The starting design is a 65-residue minibinder that lays two helices and a loop against the strands and loops of its target, an FlgD/Vpr Ig-like domain-containing protein from the FCB group. Nothing here is measured: every structure and every effect on binding is a prediction.

Target sequence: MRSLVWGASFTTVEEDTNPTPNQTTLEAGYLNPFNSSVTIPFQLAESGPIRLDIYNVTGQRVRRLISGHRQVGEHLATWDGRAEAGGHVATGVYLYRLTTSATTQTRRLLLLR

Starting design: SEEEEEEEEIDIEMMLLGFEENLEFYEEIMKSGGKNEKERRKLLKEFRKNMAAVIKVMKKMMEEQ

This is the structural model for those sequences.
């Protein structure tokens, strides 16, 4: 009974069913404030469709970084400060929102040029 | 009614959250003041621009009954 991730093996179903702190978590981006690019770490407690979007302070979505299925585990996304149309957004405060089927979490970024 | 075919997707919940986050941002500027005076000035300028942008959008929404 073993994990399939490194070998064809059968593992116990109890391997990681504990109430672990394995929650879907949107983490703070780094570096923040950022000048050119920012890395946004997040963790998924379950596989499924997700979205990671950047909004300006007026509620307009300026960029969709991720849209699609992601597996449980740790992930990184990178934003280069460009809007969907490709132009660089202005210096300012932005919000990034991780949306999964179970949760929605939002944090802010500061872009300083 | 002018309803443009390609409407800007304003998420009202995100706008309200953005407003609230901007106020929290202001409080952080006032507590620590950023790393130095130049950064603080940039941060306060950004805060004012964000508030003005939100107010402008809110005025537009009120005028389009």
């Amino acid at each position: 009974m073993r994990s399939l991730v490194w070998g064809a093996s059968f593992t116990t179903v109890e391997e990681d069913t504990n109430p672990t702190p394995n929650q879907t978590t949107l983490e703070a981006g780094y570096l923040n404030p950022f000048n050119s690019s920012v890395t946004i770490p997040f963790q998924l407690a379950e596989s499924g469709p997700i979205r990671l979007d950047i909004y300006n302070v007026t509620g307009q979505r300026v960029r969709r970084l991720i849209s699609g299925h992601r597996q449980v585990g740790e992930h990184l996304a990178t934003w280069d400060g460009r809007a969907e149309a490709g132009g660089h957004v202005a210096t300012g405060v932005y919000l990034y929102r991780l949306t999964t089927s179970a949760t929605t979490q939002t944090r802010r970024l500061l872009l300083l040029r | 009614s002018e309803e443009e075919e390609e409407e800007e997707e304003i998420d009202i919940e995100m706008m309200l959250l953005g407003f609230e986050e901007n106020l929290e941002f202001y409080e952080e500027i006032m507590k620590s003041g950023g790393k130095n005076e130049k950064e603080r000035r940039k941060l306060l300028k950004e805060f004012r621009k964000n508030m003005a942008a939100v107010i402008k959008v809110m005025k537009k929404m009120m005028e389009e009954q």

In the binder's loop, Asp11 forms a backbone hydrogen bond with target Gly59 and a salt bridge with target Arg97. The first helix sets Met14 against target Tyr55, Leu95 and Arg97, and Phe25 against target Val93 and Leu110. The second helix runs from target Leu112 and Arg113, past Thr91, to the target loop bearing Val57 and Thr58. Each step alters the best design so far, the incumbent, and is judged against it.

The first step puts alanine in place of Glu21 in the binder's first helix, and the modelled interaction gets stronger. The glutamate lies against target Leu95 and pairs with target Arg108, whereas alanine touches target Val93 and Arg108. The arginine also loses its salt bridge to binder Glu28 but forms one with binder Glu24. A small, helix-favoring side chain may fit this spot better while a neighbor supplies the charge. Ala21 is carried forward.

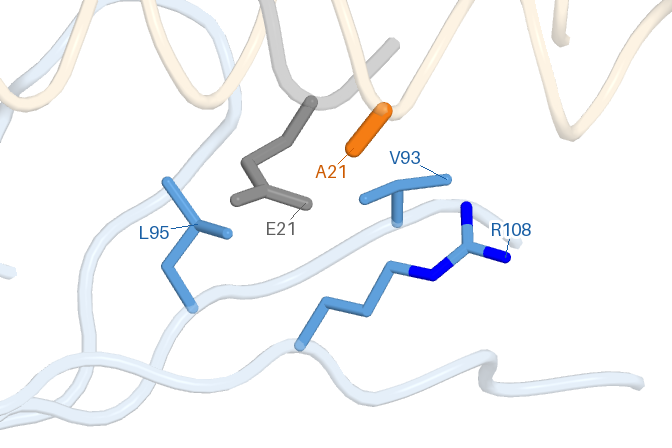
Alanine in place of Glu21, with the old side chain gray, the new one orange, and target Val93, Leu95 and Arg108 blue. Each close-up shows one of several predicted models, with close polar atoms joined by dashes; a bond that most other predictions lack is treated as absent in the text.

Valine in place of Ile29, further along that helix, brings a predicted gain. Neither residue keeps up any contact with the target, so the contacts do not explain the benefit of removing one carbon. Val29 joins the incumbent.

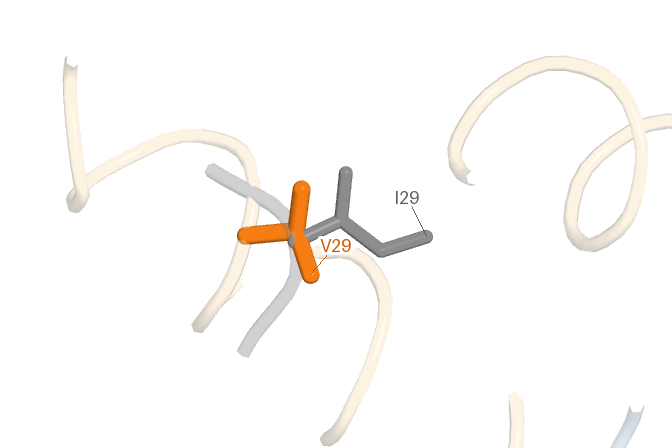
Valine in place of Ile29, with no target residue near enough to draw.

Histidine in place of Met15, together with threonine in place of Phe25, comes out far behind in the prediction. In the incumbent, the methionine rests on target Thr58 and the aromatic ring covers target Val93 and Leu110. The variant cannot be placed on the target with confidence. Loss of hydrophobic surface is a plausible cause, though the two replacements cannot be judged separately. Neither is kept.

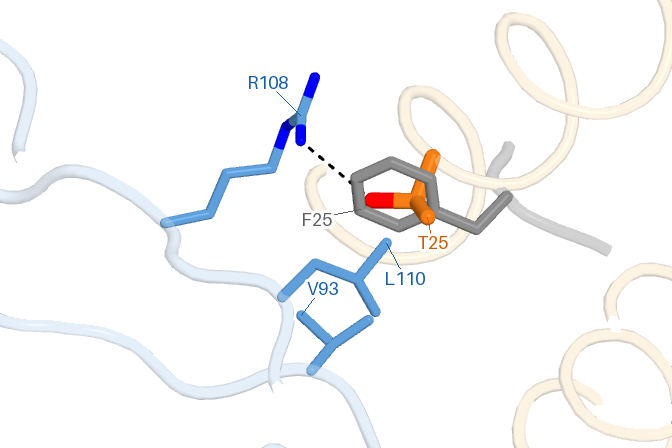
Threonine in place of Phe25, beside target Val93, Arg108 and Leu110.

With leucine in place of Met15, the modelled interaction gets much weaker. Where methionine lies on target Thr58, leucine only grazes target Val57. The binder shifts: its Phe25 and Leu43 reach target Thr91, but Leu43 leaves target Leu112 and binder Asp11 loses its hydrogen bond to target Gly59. The flexible, unbranched methionine seems to seat the binder on this target loop in a way leucine cannot, and it stays.

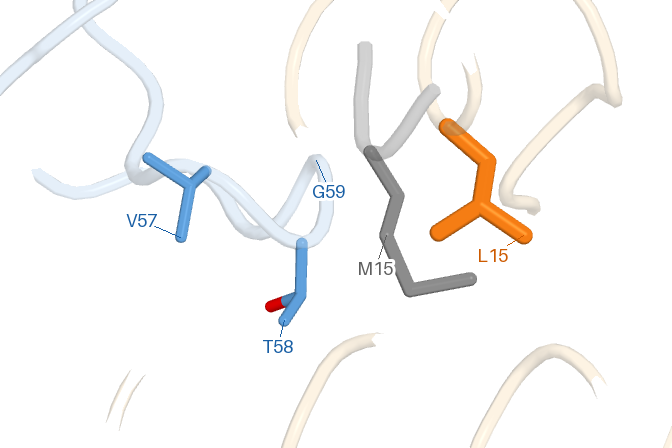
Leucine in place of Met15, near target Val57, Thr58 and Gly59.

Methionine in place of Leu43, in the binder's second helix, leaves the prediction about level. Both side chains lean on target Leu112, which suggests that either can supply this hydrophobic contact. The incumbent retains leucine.

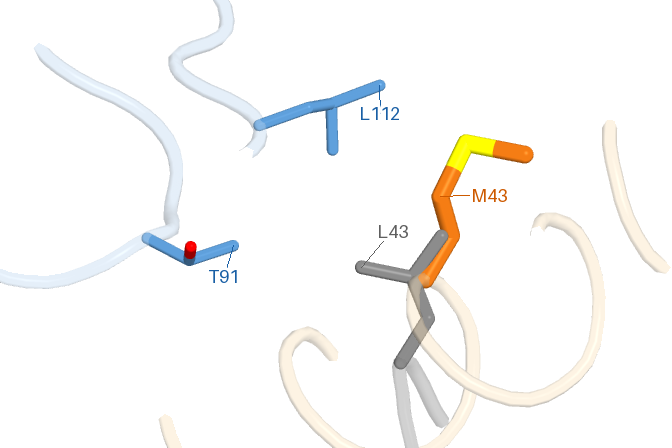
Methionine in place of Leu43, with target Thr91 and Leu112.

The next step combines isoleucine in place of Leu17 with alanine in place of Glu46, and the predicted effect is positive. Binder position 17 moves its contact from target Thr106 to the more hydrophobic Leu95, while alanine settles on target Thr91, which the glutamate only brushes. Binder Glu39, Lys42 and Leu43 gain contacts with target Leu112, Arg113 and Leu110, respectively, although binder Ile10 leaves target Gly59. The smaller residue may let the second helix sit closer, but the credit belongs to the pair. Both are carried forward.

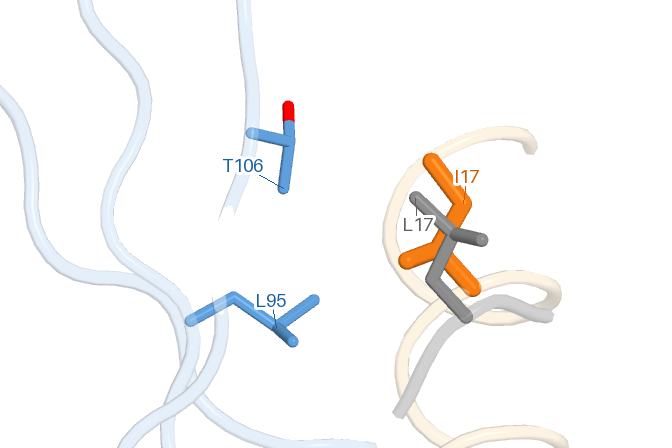
Isoleucine in place of Leu17, with target Leu95 and Thr106.

Valine in place of Ile10, in the binder's loop, makes little predicted difference. Isoleucine rests against target Gln60, and the shorter valine merely skims target Thr58, Gly59 and Gln60. A lighter touch appears tolerable here, but Ile10 remains.

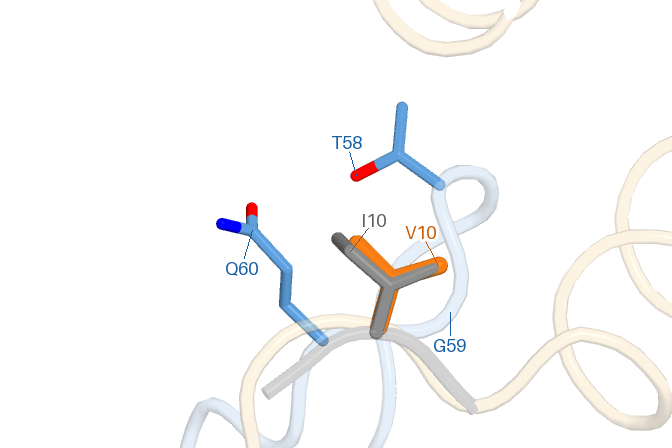
Valine in place of Ile10, near target Thr58, Gly59 and Gln60.

For glutamine in place of Asn50, in the second helix, the predicted effect is roughly neutral. The longer amide keeps the contact with target Val57, reaches target Gly92 and Val93, and hydrogen-bonds to the backbone of the latter. Meanwhile binder Ile17 gains target Thr106, and binder Asn22 loses target Val93. These changes may offset one another, and the incumbent stands.

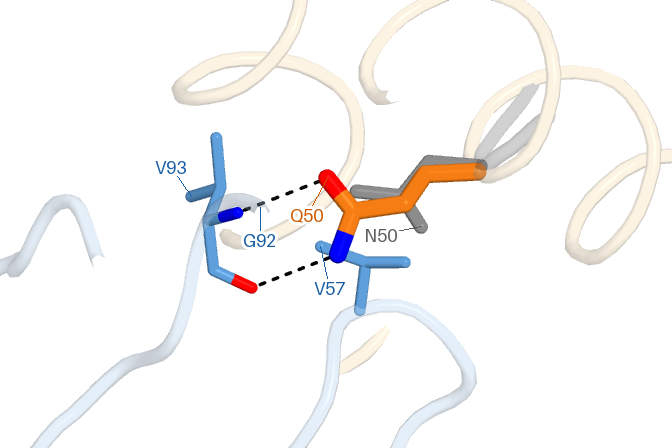
Glutamine in place of Asn50, with target Val57, Gly92 and Val93.

Tyrosine in place of Phe19, in the first helix, gives a predicted loss. Either ring makes only glancing contact with target Val57, so the contacts leave the cost of the added hydroxyl unexplained. Phenylalanine stays.

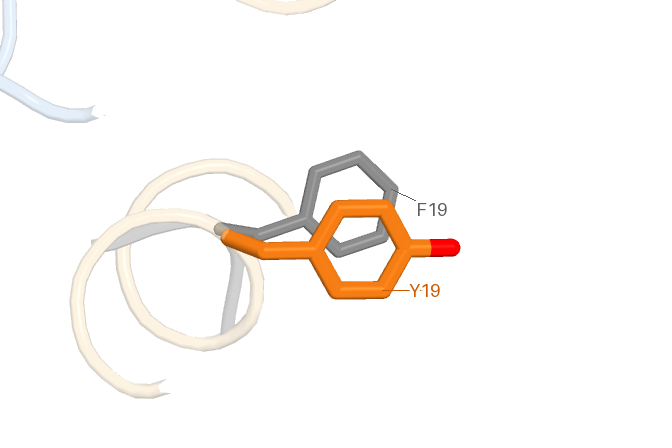
Tyrosine in place of Phe19, with no target residue close enough to show.

Arginine in place of Ile10 and isoleucine in place of Met15 together come out behind in the prediction. Arginine still touches target Gln60 and adds hydrogen bonds to target Thr58, including its backbone. Isoleucine keeps the methionine's contact with Thr58 and adds target Gly59. Elsewhere, binder Ile17 gains target Thr106, but binder Val54 loses target Thr58. The new bonds may come at the expense of existing packing around that threonine. Neither replacement is adopted.

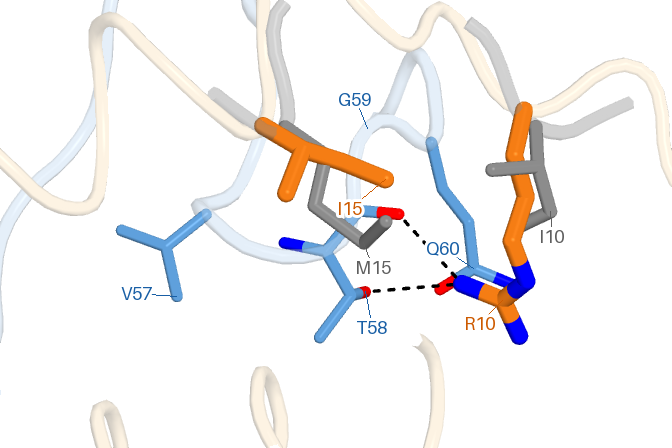
Arginine in place of Ile10 and isoleucine in place of Met15, with target Val57, Thr58, Gly59 and Gln60.

With valine in place of Glu6 and methionine in place of Lys35, the modelled interaction is essentially unchanged. Both positions lie in binder loops and have no lasting contact with the target before or after, so the added hydrophobic surface presumably finds no partner. The pair is set aside.

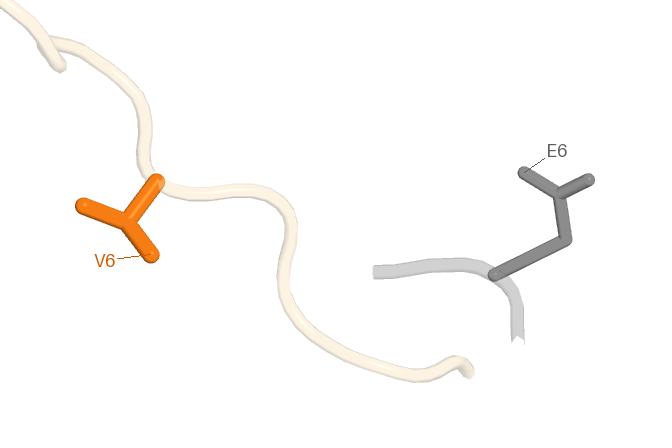
Valine in place of Glu6, with the old binder laid onto the new pose and no target residue near enough to draw.

Valine in place of Glu6 alone also comes out about even in the prediction. Again neither side chain holds a target contact, and comparison with the preceding step suggests that the replacement at binder position 35 matters little too. Glu6 remains.

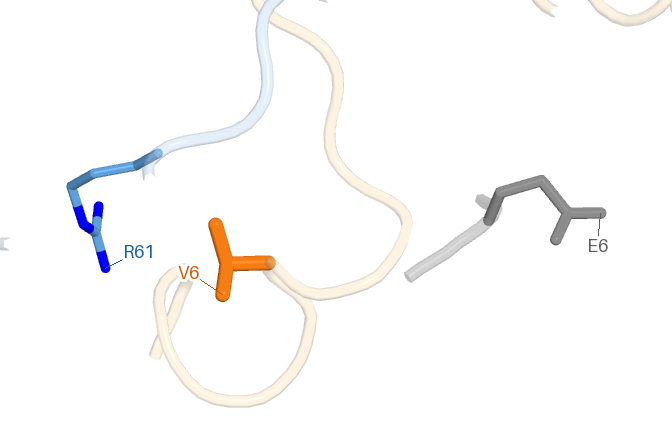
Valine in place of Glu6, with the old binder laid onto the new pose and target Arg61 shown.

Glycine in place of Asn22, in the first helix, produces a large predicted loss. Asparagine sits against target Val93, which glycine scarcely reaches. Although binder Phe25 picks up target Leu109, binder Phe47 loses target Val93 and Leu110, and binder Ile10 loses target Gln60. Glycine both removes a side chain and tends to destabilize helices, which could account for such widespread loosening. Asn22 is retained.

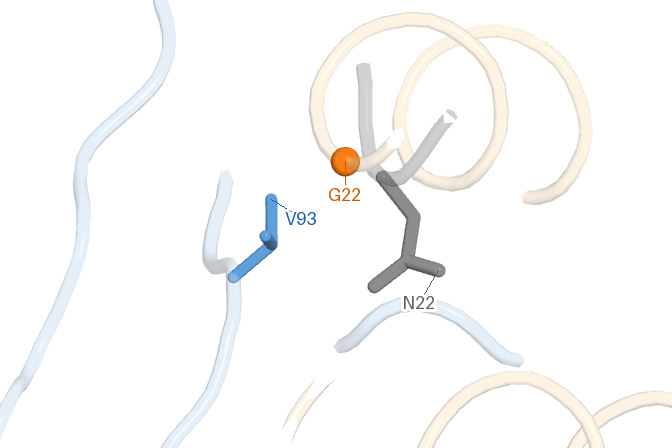
Glycine in place of Asn22, beside target Val93.

For isoleucine in place of Asn50, the predicted effect is strongly negative. Asparagine lies against target Val57, while the variant yields no reliable arrangement to inspect. Since glutamine is tolerated, this position may need a polar amide near the target backbone, or may lack room for a side chain that branches close to the helix. The incumbent is unchanged.

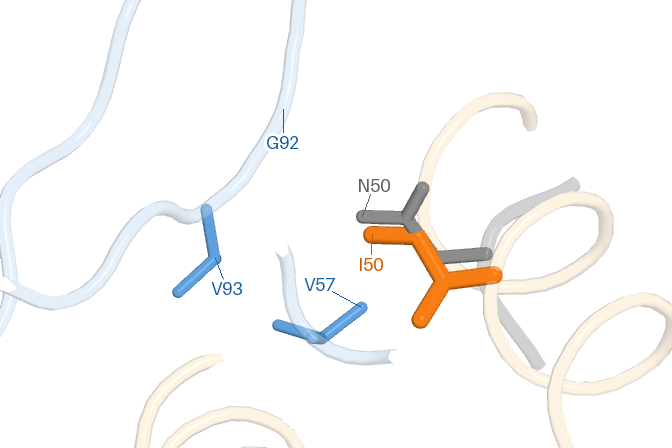
Isoleucine in place of Asn50, with target Val57, Gly92 and Val93.

Tyrosine in place of Ile10, paired with valine in place of Leu43, makes the modelled interaction far weaker. Tyrosine keeps target Gln60 and adds target Thr58, which binder Val54 loses. Valine holds target Leu112 but no longer reaches Leu110, and binder Phe47 comes off target Val93 and Leu110. Crowding at one end of the interface, thinner packing at the other, or both could be responsible. Both replacements are dropped.

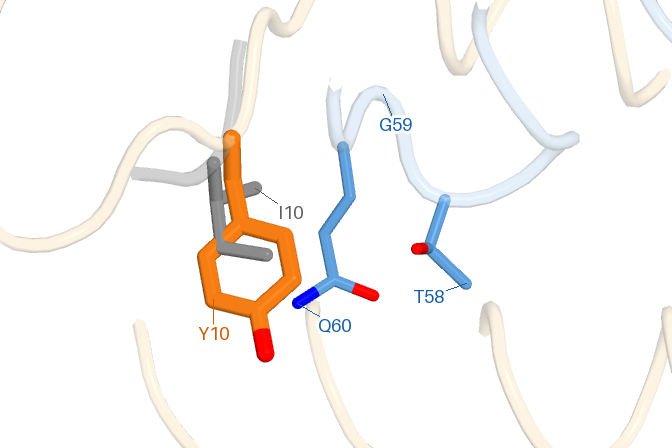
Tyrosine in place of Ile10, near target Thr58, Gly59 and Gln60.

Methionine in place of Ile10 comes out behind in the prediction. The contact moves from target Gln60 to Gly59, and binder Ile17 gains target Thr106. Given that valine is tolerated, this loop position may prefer a compact, branched side chain to a long, flexible one. Isoleucine stays.

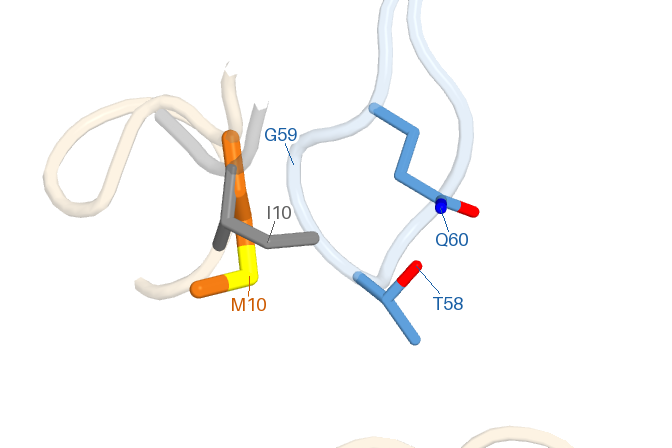
Methionine in place of Ile10, near target Thr58, Gly59 and Gln60.

Leucine in place of Glu39, in the second helix, brings a large predicted loss. Both side chains touch target Leu112, but in the variant binder Leu43 loses target Leu110, and binder Phe47 loses target Val93 and Leu110. The local contact does not explain the result, though the more distant losses suggest that the helix sits differently. Glu39 is kept.

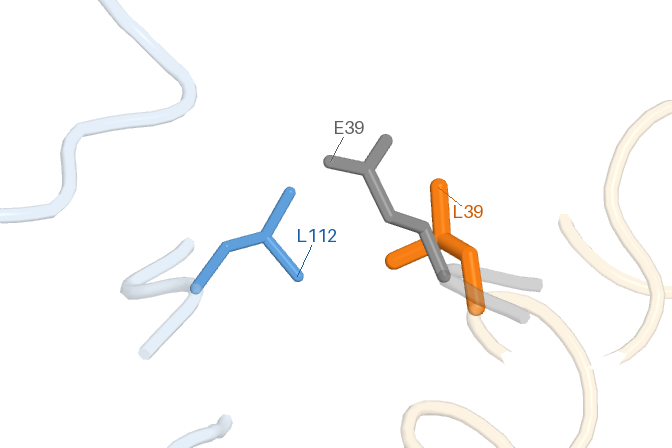
Leucine in place of Glu39, beside target Leu112.

The best design overall carries Ile17, Ala21, Val29 and Ala46. It comes out far ahead of the starting design in the prediction, and its interface is modelled with confidence.

Final design: SEEEEEEEEIDIEMMLIGFEANLEFYEEVMKSGGKNEKERRKLLKAFRKNMAAVIKVMKKMMEEQ

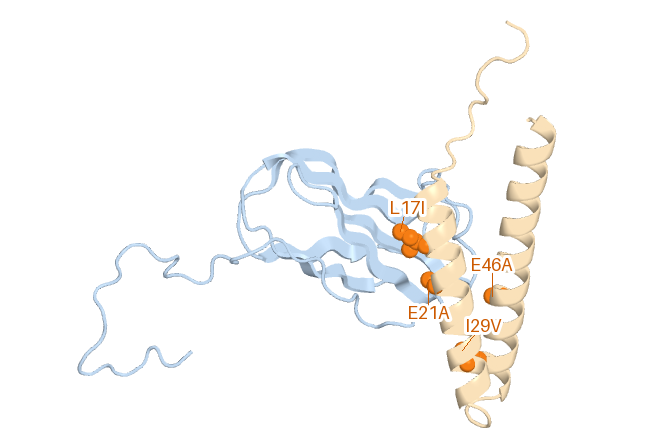
The whole final complex, with the target pale blue, the binder pale orange, and side chains that differ from the start as orange spheres.

The predictions favor a binder that covers the target's hydrophobic strand surface, formed by Tyr55, Val93, Leu95 and Leu110, with nonpolar side chains: binder Met14, Ile17, Phe25, Leu43 and Phe47. Three of the large predicted losses coincide with Phe47 leaving that surface. Acidic binder residues at positions 11 and 24 meet target Arg97 and Arg108. Alanine is favored at binder position 21, as is alanine at 46 in company with Ile17, and Val29 helps without a steady target contact.

Against the target loop from Val57 to Gln60, the predictions favor a binder with methionine at 15, isoleucine or valine at 10, and an amide side chain at 50, with its valines at 54 and 57 completing the packing. They argue against leucine at binder position 15 or 39, glycine at 22, isoleucine at 50, tyrosine at 19 and methionine at 10. Extra hydrogen bonds or hydrophobic bulk do not by themselves bring a predicted gain, and preserving the seating of both helices appears to matter more.